# A nanobody interface on a nuclear transport factor 2 family protein

The target was a nuclear transport factor 2 family protein from a Deltaproteobacteria bacterium. Its site was formed mostly by strands and loops, with hydrophobic side chains lying beside polar and charged ones.

Target sequence: MSDTSGALAADREFFKALTDGNGDALNRLLADDFILIDVMRGMEVAKTALVELVGSGQLKFESITPADVHERRYGPTAIVSGRTTMRMRFEQTSVTVQSRYVHIYIEDHGSWRMVSAQGTQIAEG

Starting binder, a nanobody of 122 residues: QVQLVESGGGSVQPGGSLRLSCVVSGYNPFIQSMGWFRQVPGKGLEWVSGINLLDGSTYYADSVKGRFTISQDNAKNTVYLQMNSLKPEDTAMYYCAATAERTITTPDADYWGKGTQVTVSS

This is the structural model for those sequences.
């Protein structure tokens, strides 16, 4: 059964915003001080950079397939963990990446906003 | 668009040394490794060496281990191949390549330079 609200629902919306190229949705889902540690090079990516890259189409998520997703809640903080297989494209270069990920959410007036994200590449086929 | 430009080739006698440079221009955050391949006229591409750009790990074909060293200088956006104890069989056109894969050992790289000639005269 899927969770229809809370951090798990926000996490599904996040993946959908990425695959849709929906920068406006990302802007609403991410805290202003959001930081992503990217799966490719381990670099910090700020909210404004991610929103612009995705919204402009320069970075495309052609598919994201999450698996083994679970939530741990600590008061107003929720930690969502899982695995993904992602197909991504930057300009002419495409990659398929398998990763383990952690997304951290904070509840604010009934809404959950992502404050931190990190993915670690794994070698599974 | 990423472009790779090799330099540093030339002629040396057996036992000599050369350093090849591959200057990288353009940006692509998916590029994870770079390497060198070589081609003798009439033969296919032979993998020589590679470097993972994130962790700096290096790897070499058996034929060049102990003689060649690959390195990077991120401030200059350059990858180097130091070639020592050169042999006549090292004579080839040397190509720099870059890939989105974590390692580069096959000639299916995303970006290629035009090559620089190395000639080791006997």

All the structures and binding outcomes described here came from computation, and none was measured. Residues are numbered sequentially along each chain, not by an antibody scheme.

In the starting model, the binder's CDR1 loop lay against target M40, F90 and their neighbors. CDR2 met target R41, and CDR3 reached target Q92, T93 and Q121. Each design was made from the running best, initially the starting nanobody, and compared with it.

## The binder loops around target R41 and Q121

The first design changed L to G at position 54 in CDR2, where the leucine had rested against target R41. With this replacement, the nanobody was predicted to be a better binder than the running best. Glycine hardly reached R41, but the neighboring binder L53 now packed there, while binder Y111 lost its contact with target Q92. Removing the side chain may have let the loop settle differently around the arginine. G54 was carried forward.

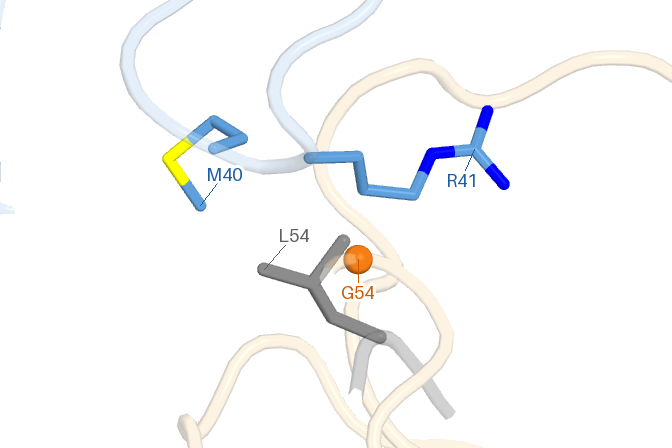
L to G at position 54, with the old side chain in gray, the new residue in orange, and target M40 and R41 in blue. Throughout, dashed lines are the polar contacts of just the one model drawn; a bond that most other predictions lack is treated as absent in the text.

Next came Q to K at position 32 in CDR1, where the glutamine had lain against target M40 and hydrogen-bonded to target Q121. This variant showed far poorer predicted binding. The binder could not be placed reliably on the target. Lysine cannot accept a hydrogen bond as an amide can, and its positive charge may also have been unwelcome near target R41.

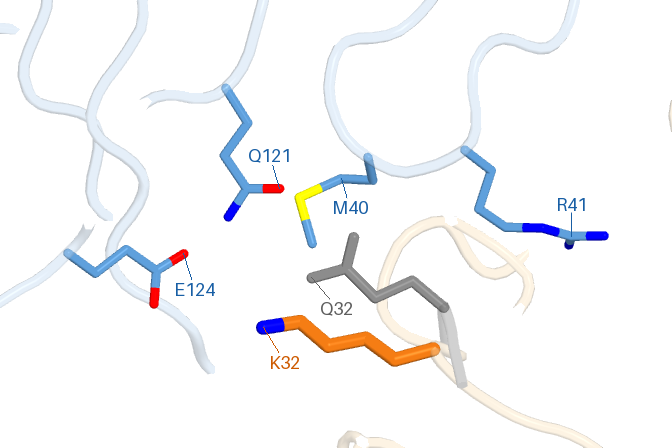
Q to K at position 32, with target M40, R41, Q121 and E124.

A design in CDR3 combined A to I at position 100 with R to A at position 102. Binder A100 had only grazed target M40, T93 and V95, and in the running best R102 leaned on target Q121. In the computed comparison, this binder underperformed the running best. I100 packed against target V95, but A102 made no lasting contact, and binder Q32 lost its hydrogen bond to Q121. The losses around Q121 may have outweighed the new packing, though the two replacements could not be judged separately.

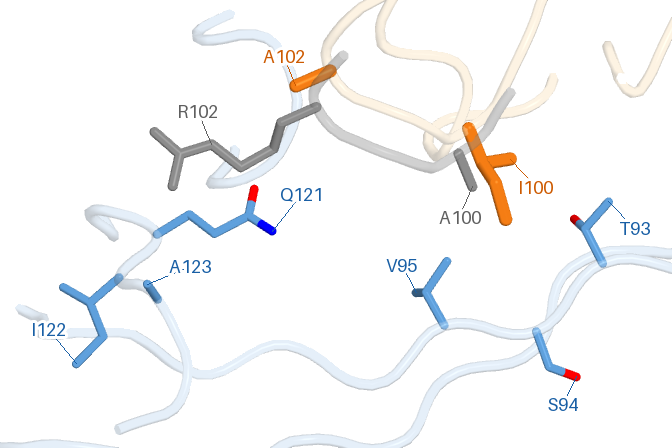
A to I at position 100 and R to A at position 102, with target T93, V95, Q121 and A123.

## The hydrophobic patch and its rim

Another design changed F to R at position 30 in CDR1. The phenylalanine had sat at the center of the site, among target M40, L59, M88, R89, F90, T93 and V95. The replacement greatly weakened predicted affinity. No dependable arrangement of the complex emerged. Burying a charge among methionines, a leucine and an aromatic ring was probably too costly, since these cannot replace the water that arginine gives up.

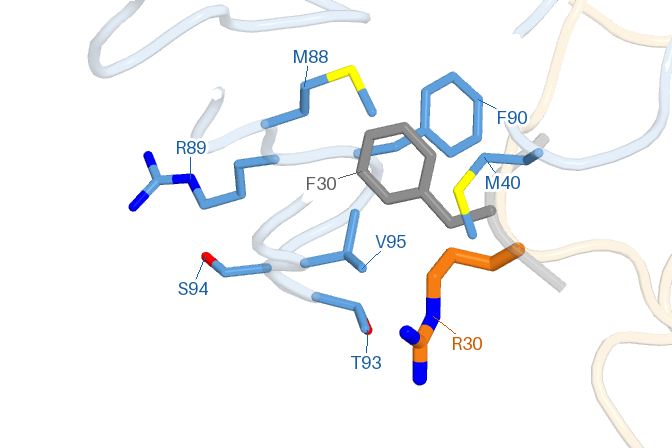
F to R at position 30, with target M40, M88, R89, F90, T93 and V95.

Back in CDR2, a design changed G to D at position 54, where the glycine had only brushed target R41. The computed verdict on binding was strongly unfavorable. The binder's placement was uncertain, so there was no evidence for the salt bridge one might expect between aspartate and arginine. Since glycine did better than both leucine and aspartate, the loop may have needed its small size or backbone freedom.

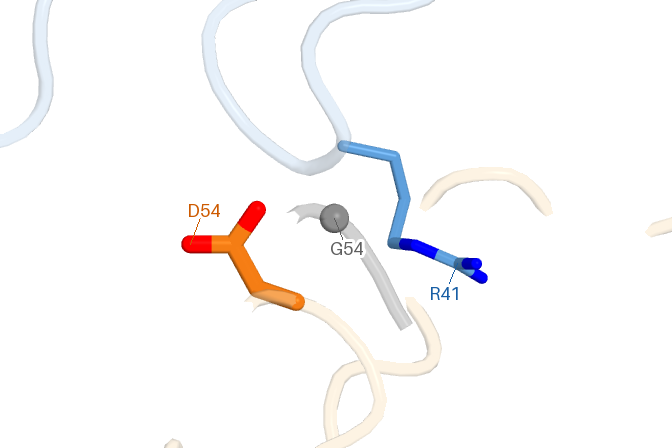
G to D at position 54, with target R41.

The next replacement was I to L at position 31 in CDR1, a residue that had hydrogen-bonded to target R41 through its backbone. The resulting binder was expected to be on par with the running best. Leucine kept the same bond, probably because a backbone interaction depends little on which of two similar side chains is attached. The running best retained I31.

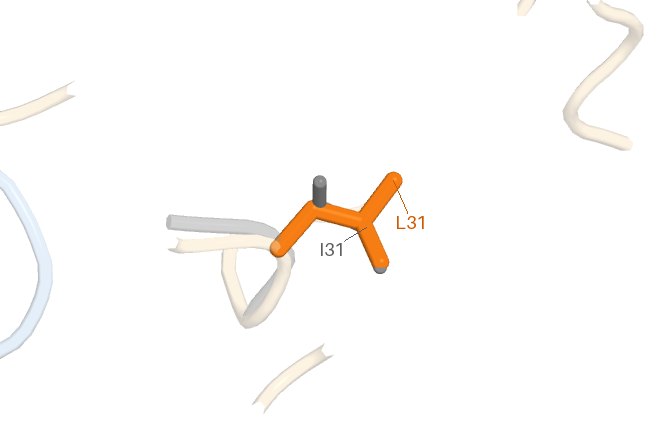
I to L at position 31, with no target residue close enough to be drawn.

One design paired P to G at position 29 with F to Y at position 30. The proline had rested on target F90, and the phenylalanine had covered the patch around target M40, L59 and M88. This variant showed poorer modelled binding. The structure was too uncertain to assign contacts to either new residue. Glycine may have loosened CDR1, or the tyrosine hydroxyl may have suited the nonpolar surface badly, but neither effect was isolated.

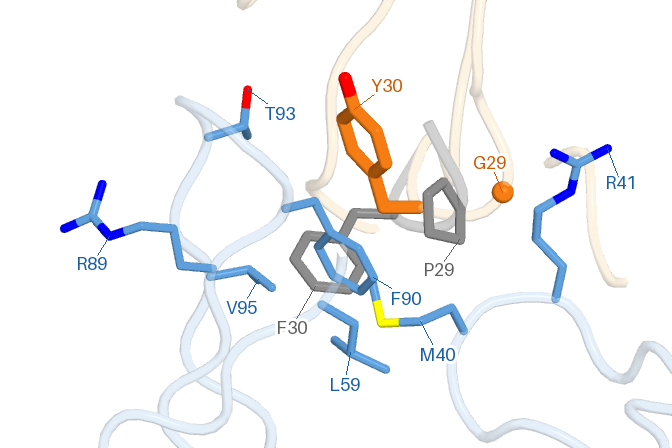
P to G at position 29 and F to Y at position 30, with target M40, L59, R89, F90 and V95.

## The contacts at target Q121 and F90

A further design changed Q to N at position 32, shortening the side chain that had touched target M40 and bonded to target Q121. This binder was predicted to fall far short of the running best. It could not be positioned with confidence. Asparagine carries the same amide on a chain one carbon shorter, which suggested that reach mattered as well as chemistry.

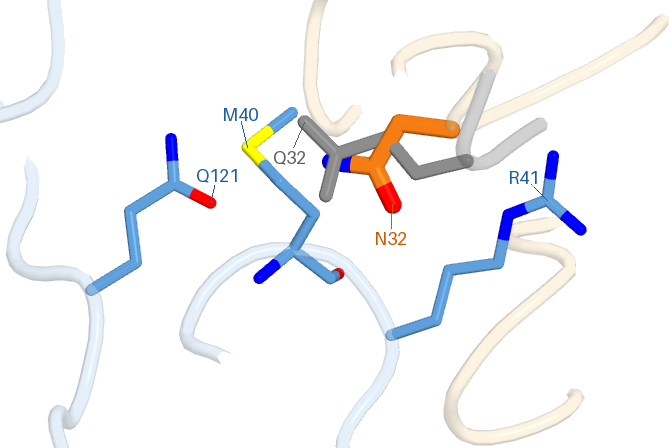
Q to N at position 32, with target M40, R41 and Q121.

Then came P to I at position 29, replacing the proline that had lain against target F90. This weakened the expected affinity for the target. Isoleucine touched target L59 instead, and binder Y27 also lost its contact with F90. Proline's ring restricts the backbone, and it may have held CDR1 in a shape that brought both binder residues to F90.

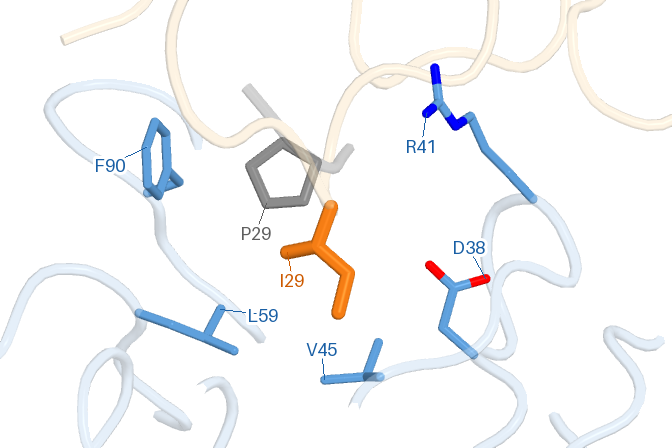
P to I at position 29, with target D38, R41, V45, L59 and F90.

The following design changed Q to T at position 32, again at the contact with target M40 and Q121. The predicted effect on binding was unfavorable. Threonine scarcely met M40 and made no bond to Q121, and binder L53 came away from target R41. Its short, branched side chain apparently could not span the distance that glutamine did.

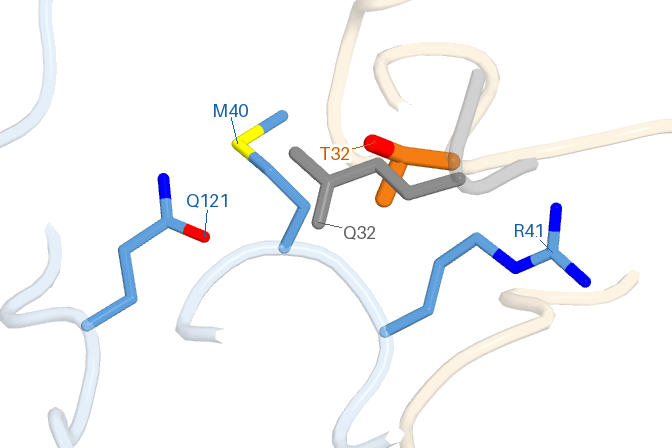
Q to T at position 32, with target M40, R41 and Q121.

In CDR3, a design changed R to N at position 102, where the arginine had lain along target Q121. By prediction, this made a poorer binder than the running best. Asparagine made only glancing contact with Q121, probably because it lacked the length that let arginine pack there.

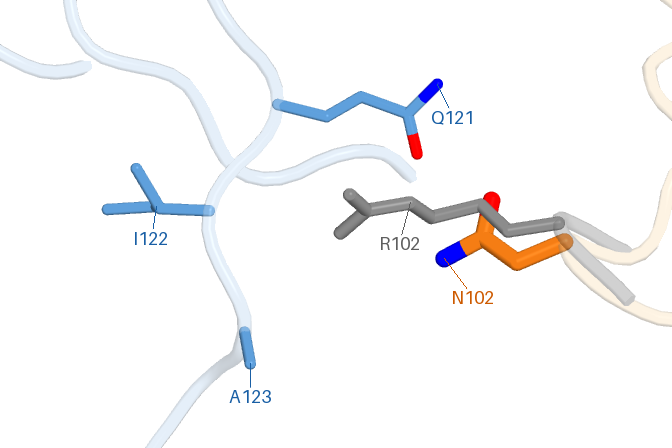
R to N at position 102, with target Q121, I122 and A123.

Another replacement was P to T at position 29, at the proline's contact with target F90. The variant showed much poorer computed binding. No trustworthy bound structure was obtained. Like isoleucine, threonine gave up the backbone constraint, and it also brought a hydroxyl to a nonpolar contact, which might account for the larger loss.

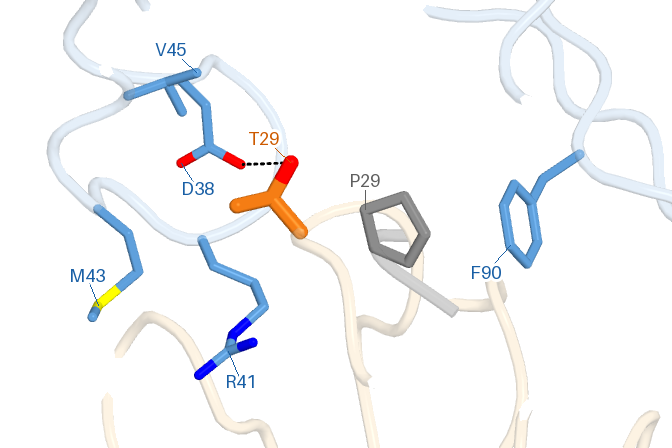
P to T at position 29, with target D38, R41, M43, V45 and F90.

## CDR3 and CDR1 along the target's strands

The next design changed R to S at position 102, once more replacing the arginine beside target Q121. As modelled, the binder underperformed the running best. Serine had no persistent contact with the target. Together with the asparagine design, and consistent with the paired alanine design, this suggested that small side chains could not reach this edge of the site well.

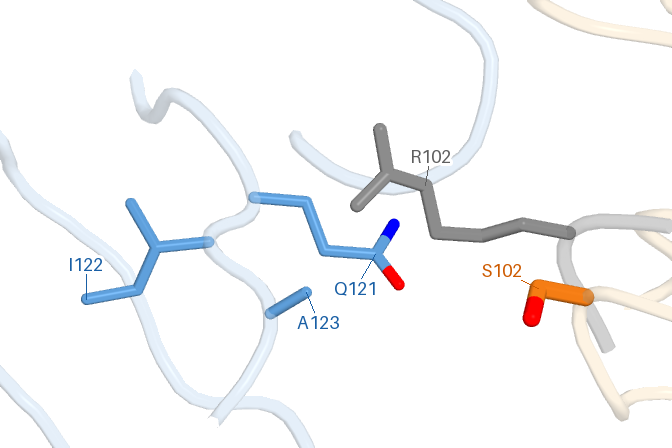
R to S at position 102, with target Q121, I122 and A123.

Nearby, a design changed A to V at position 100, where the alanine had only skimmed target M40, T93 and V95. The replacement improved predicted affinity. Valine packed against T93 and V95, binder Y111 gained packing against target T93, and binder Q1 formed a hydrogen bond to target Q92. The added methyl groups probably filled space over the strand that alanine had left open. Isoleucine had also reached V95, so that earlier design may have suffered from its accompanying A102, although isoleucine was never tested alone. V100 joined G54 in the running best.

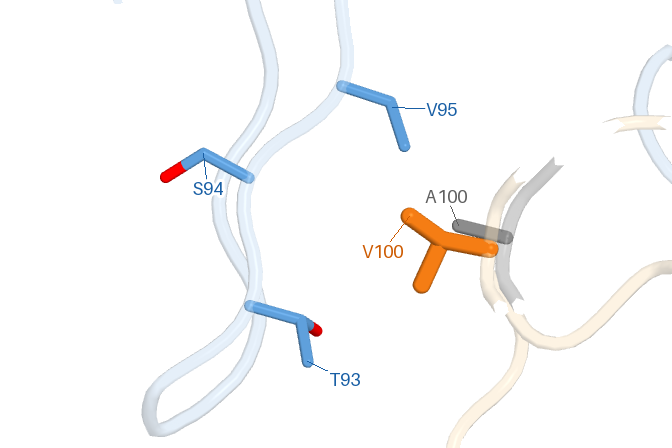
A to V at position 100, with target T93, S94 and V95.

A further design combined F to L at position 30 with R to Y at position 102. The phenylalanine had contacted target M40, L59, M88, R89, F90, T93 and V95, and the arginine by now touched target Q121 and A123. The computed verdict was favorable. Leucine kept the phenylalanine's contacts except T93 and V95, tyrosine rested on A123 alone, and binder Q1 lost its bond to target Q92.

With binder V100 covering T93 and V95, a smaller hydrophobic residue may have sufficed at position 30, while tyrosine kept a large side chain at 102. Still, the contacts did not explain the gain, and neither replacement could be credited alone. Both were carried forward.

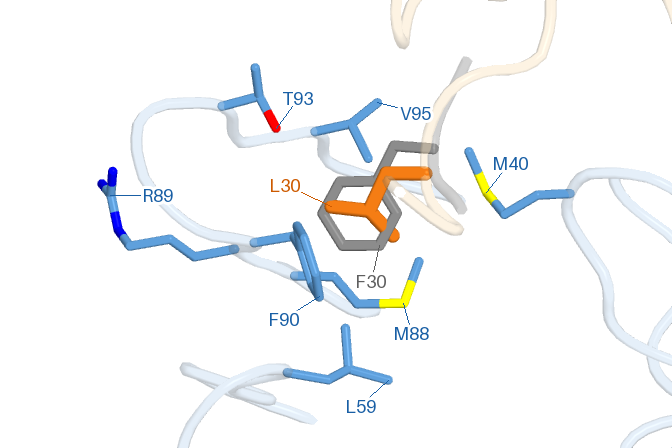
F to L at position 30, with target M40, L59, M88, R89, F90, T93 and V95.

## Loop positions flanking the central patch

One design changed S to A at position 33 in CDR1, where the serine had made no sustained contact with the target. The nanobody was predicted to bind about as well as the running best. Alanine made no such contact either, so the hydroxyl seemed to matter little. The running best kept S33.

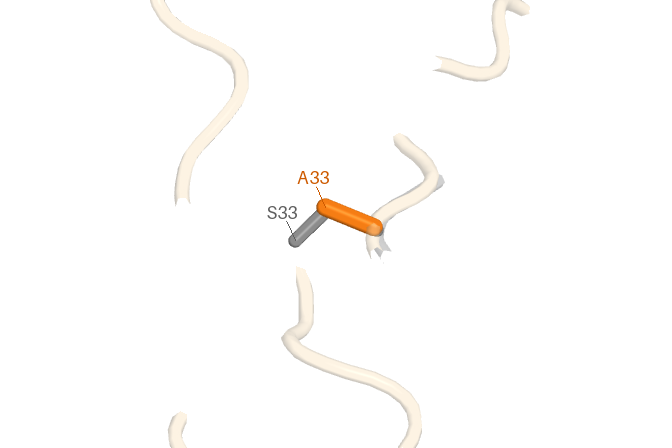
S to A at position 33, with no target residue near enough to be drawn.

Another changed T to R at position 105, a CDR3 residue with no regular partner on the target. This variant showed essentially unchanged predicted binding. Arginine found no steady partner either, presumably because the position lay too far from the target surface. T105 stayed.

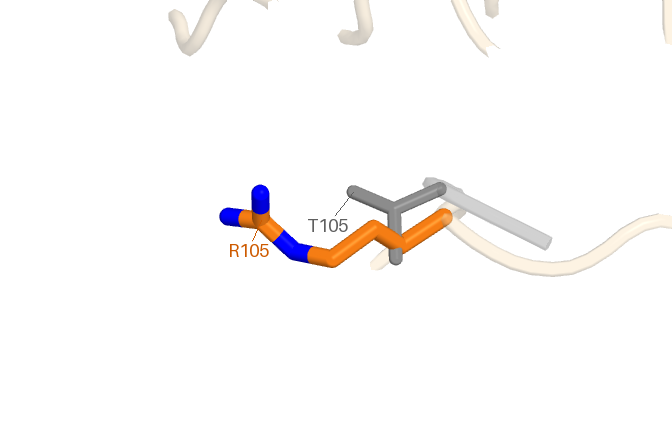
T to R at position 105, with no target residue within drawing distance.

A design in CDR1 joined Y to H at position 27 with P to L at position 29. Both original residues had pressed against target F90. The binder was predicted to underperform the running best by a wide margin. Histidine only grazed F90, the new leucine packed against F90 and the target's own L53 in a helix, and binder L30 lost target L59. A smaller, more polar ring at 27, a loop reshaped by the loss of proline, or both could have been responsible.

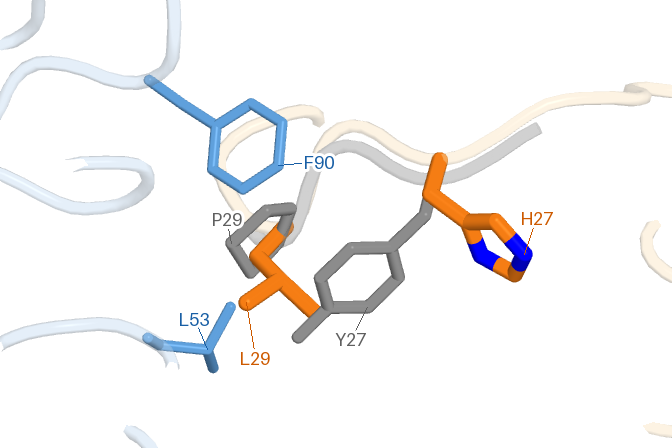
Y to H at position 27 and P to L at position 29, with target L53 and F90.

## The whole interface

The best design overall carried F to L at position 30, L to G at position 54, A to V at position 100 and R to Y at position 102. It was predicted to bind far better than the starting nanobody, and its interface was modelled with confidence.

Its sequence: QVQLVESGGGSVQPGGSLRLSCVVSGYNPLIQSMGWFRQVPGKGLEWVSGINLGDGSTYYADSVKGRFTISQDNAKNTVYLQMNSLKPEDTAMYYCAATVEYTITTPDADYWGKGTQVTVSS

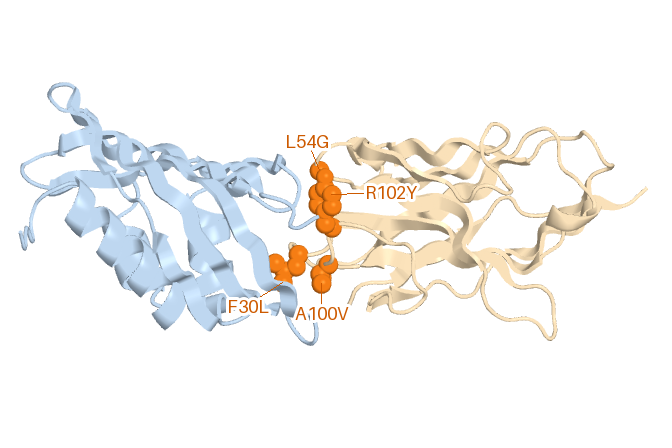
The whole final complex, with the target in pale blue, the binder in pale orange, and the side chains that differ from the start as orange spheres.

The predictions favored a nonpolar residue at binder position 30, leucine or phenylalanine, on the patch formed by target M40, L59, M88 and F90. Beside it, binder Y27 and P29 lay against F90, and binder N28, which was never varied, hydrogen-bonded to target T93. Glutamine at 32 was preferred to every alternative tried, linking target M40 and Q121. In CDR2 the models favored glycine at 54, with binder L53 meeting target R41. In CDR3 they favored valine at 100 over target T93 and V95, and a large side chain at 102 that could reach target Q121 or A123.

The predictions argued against arginine at 30, aspartate at 54, a shorter or positively charged residue at 32, and small residues at 102. Every design that gave up the proline at 29 was also predicted to bind less well.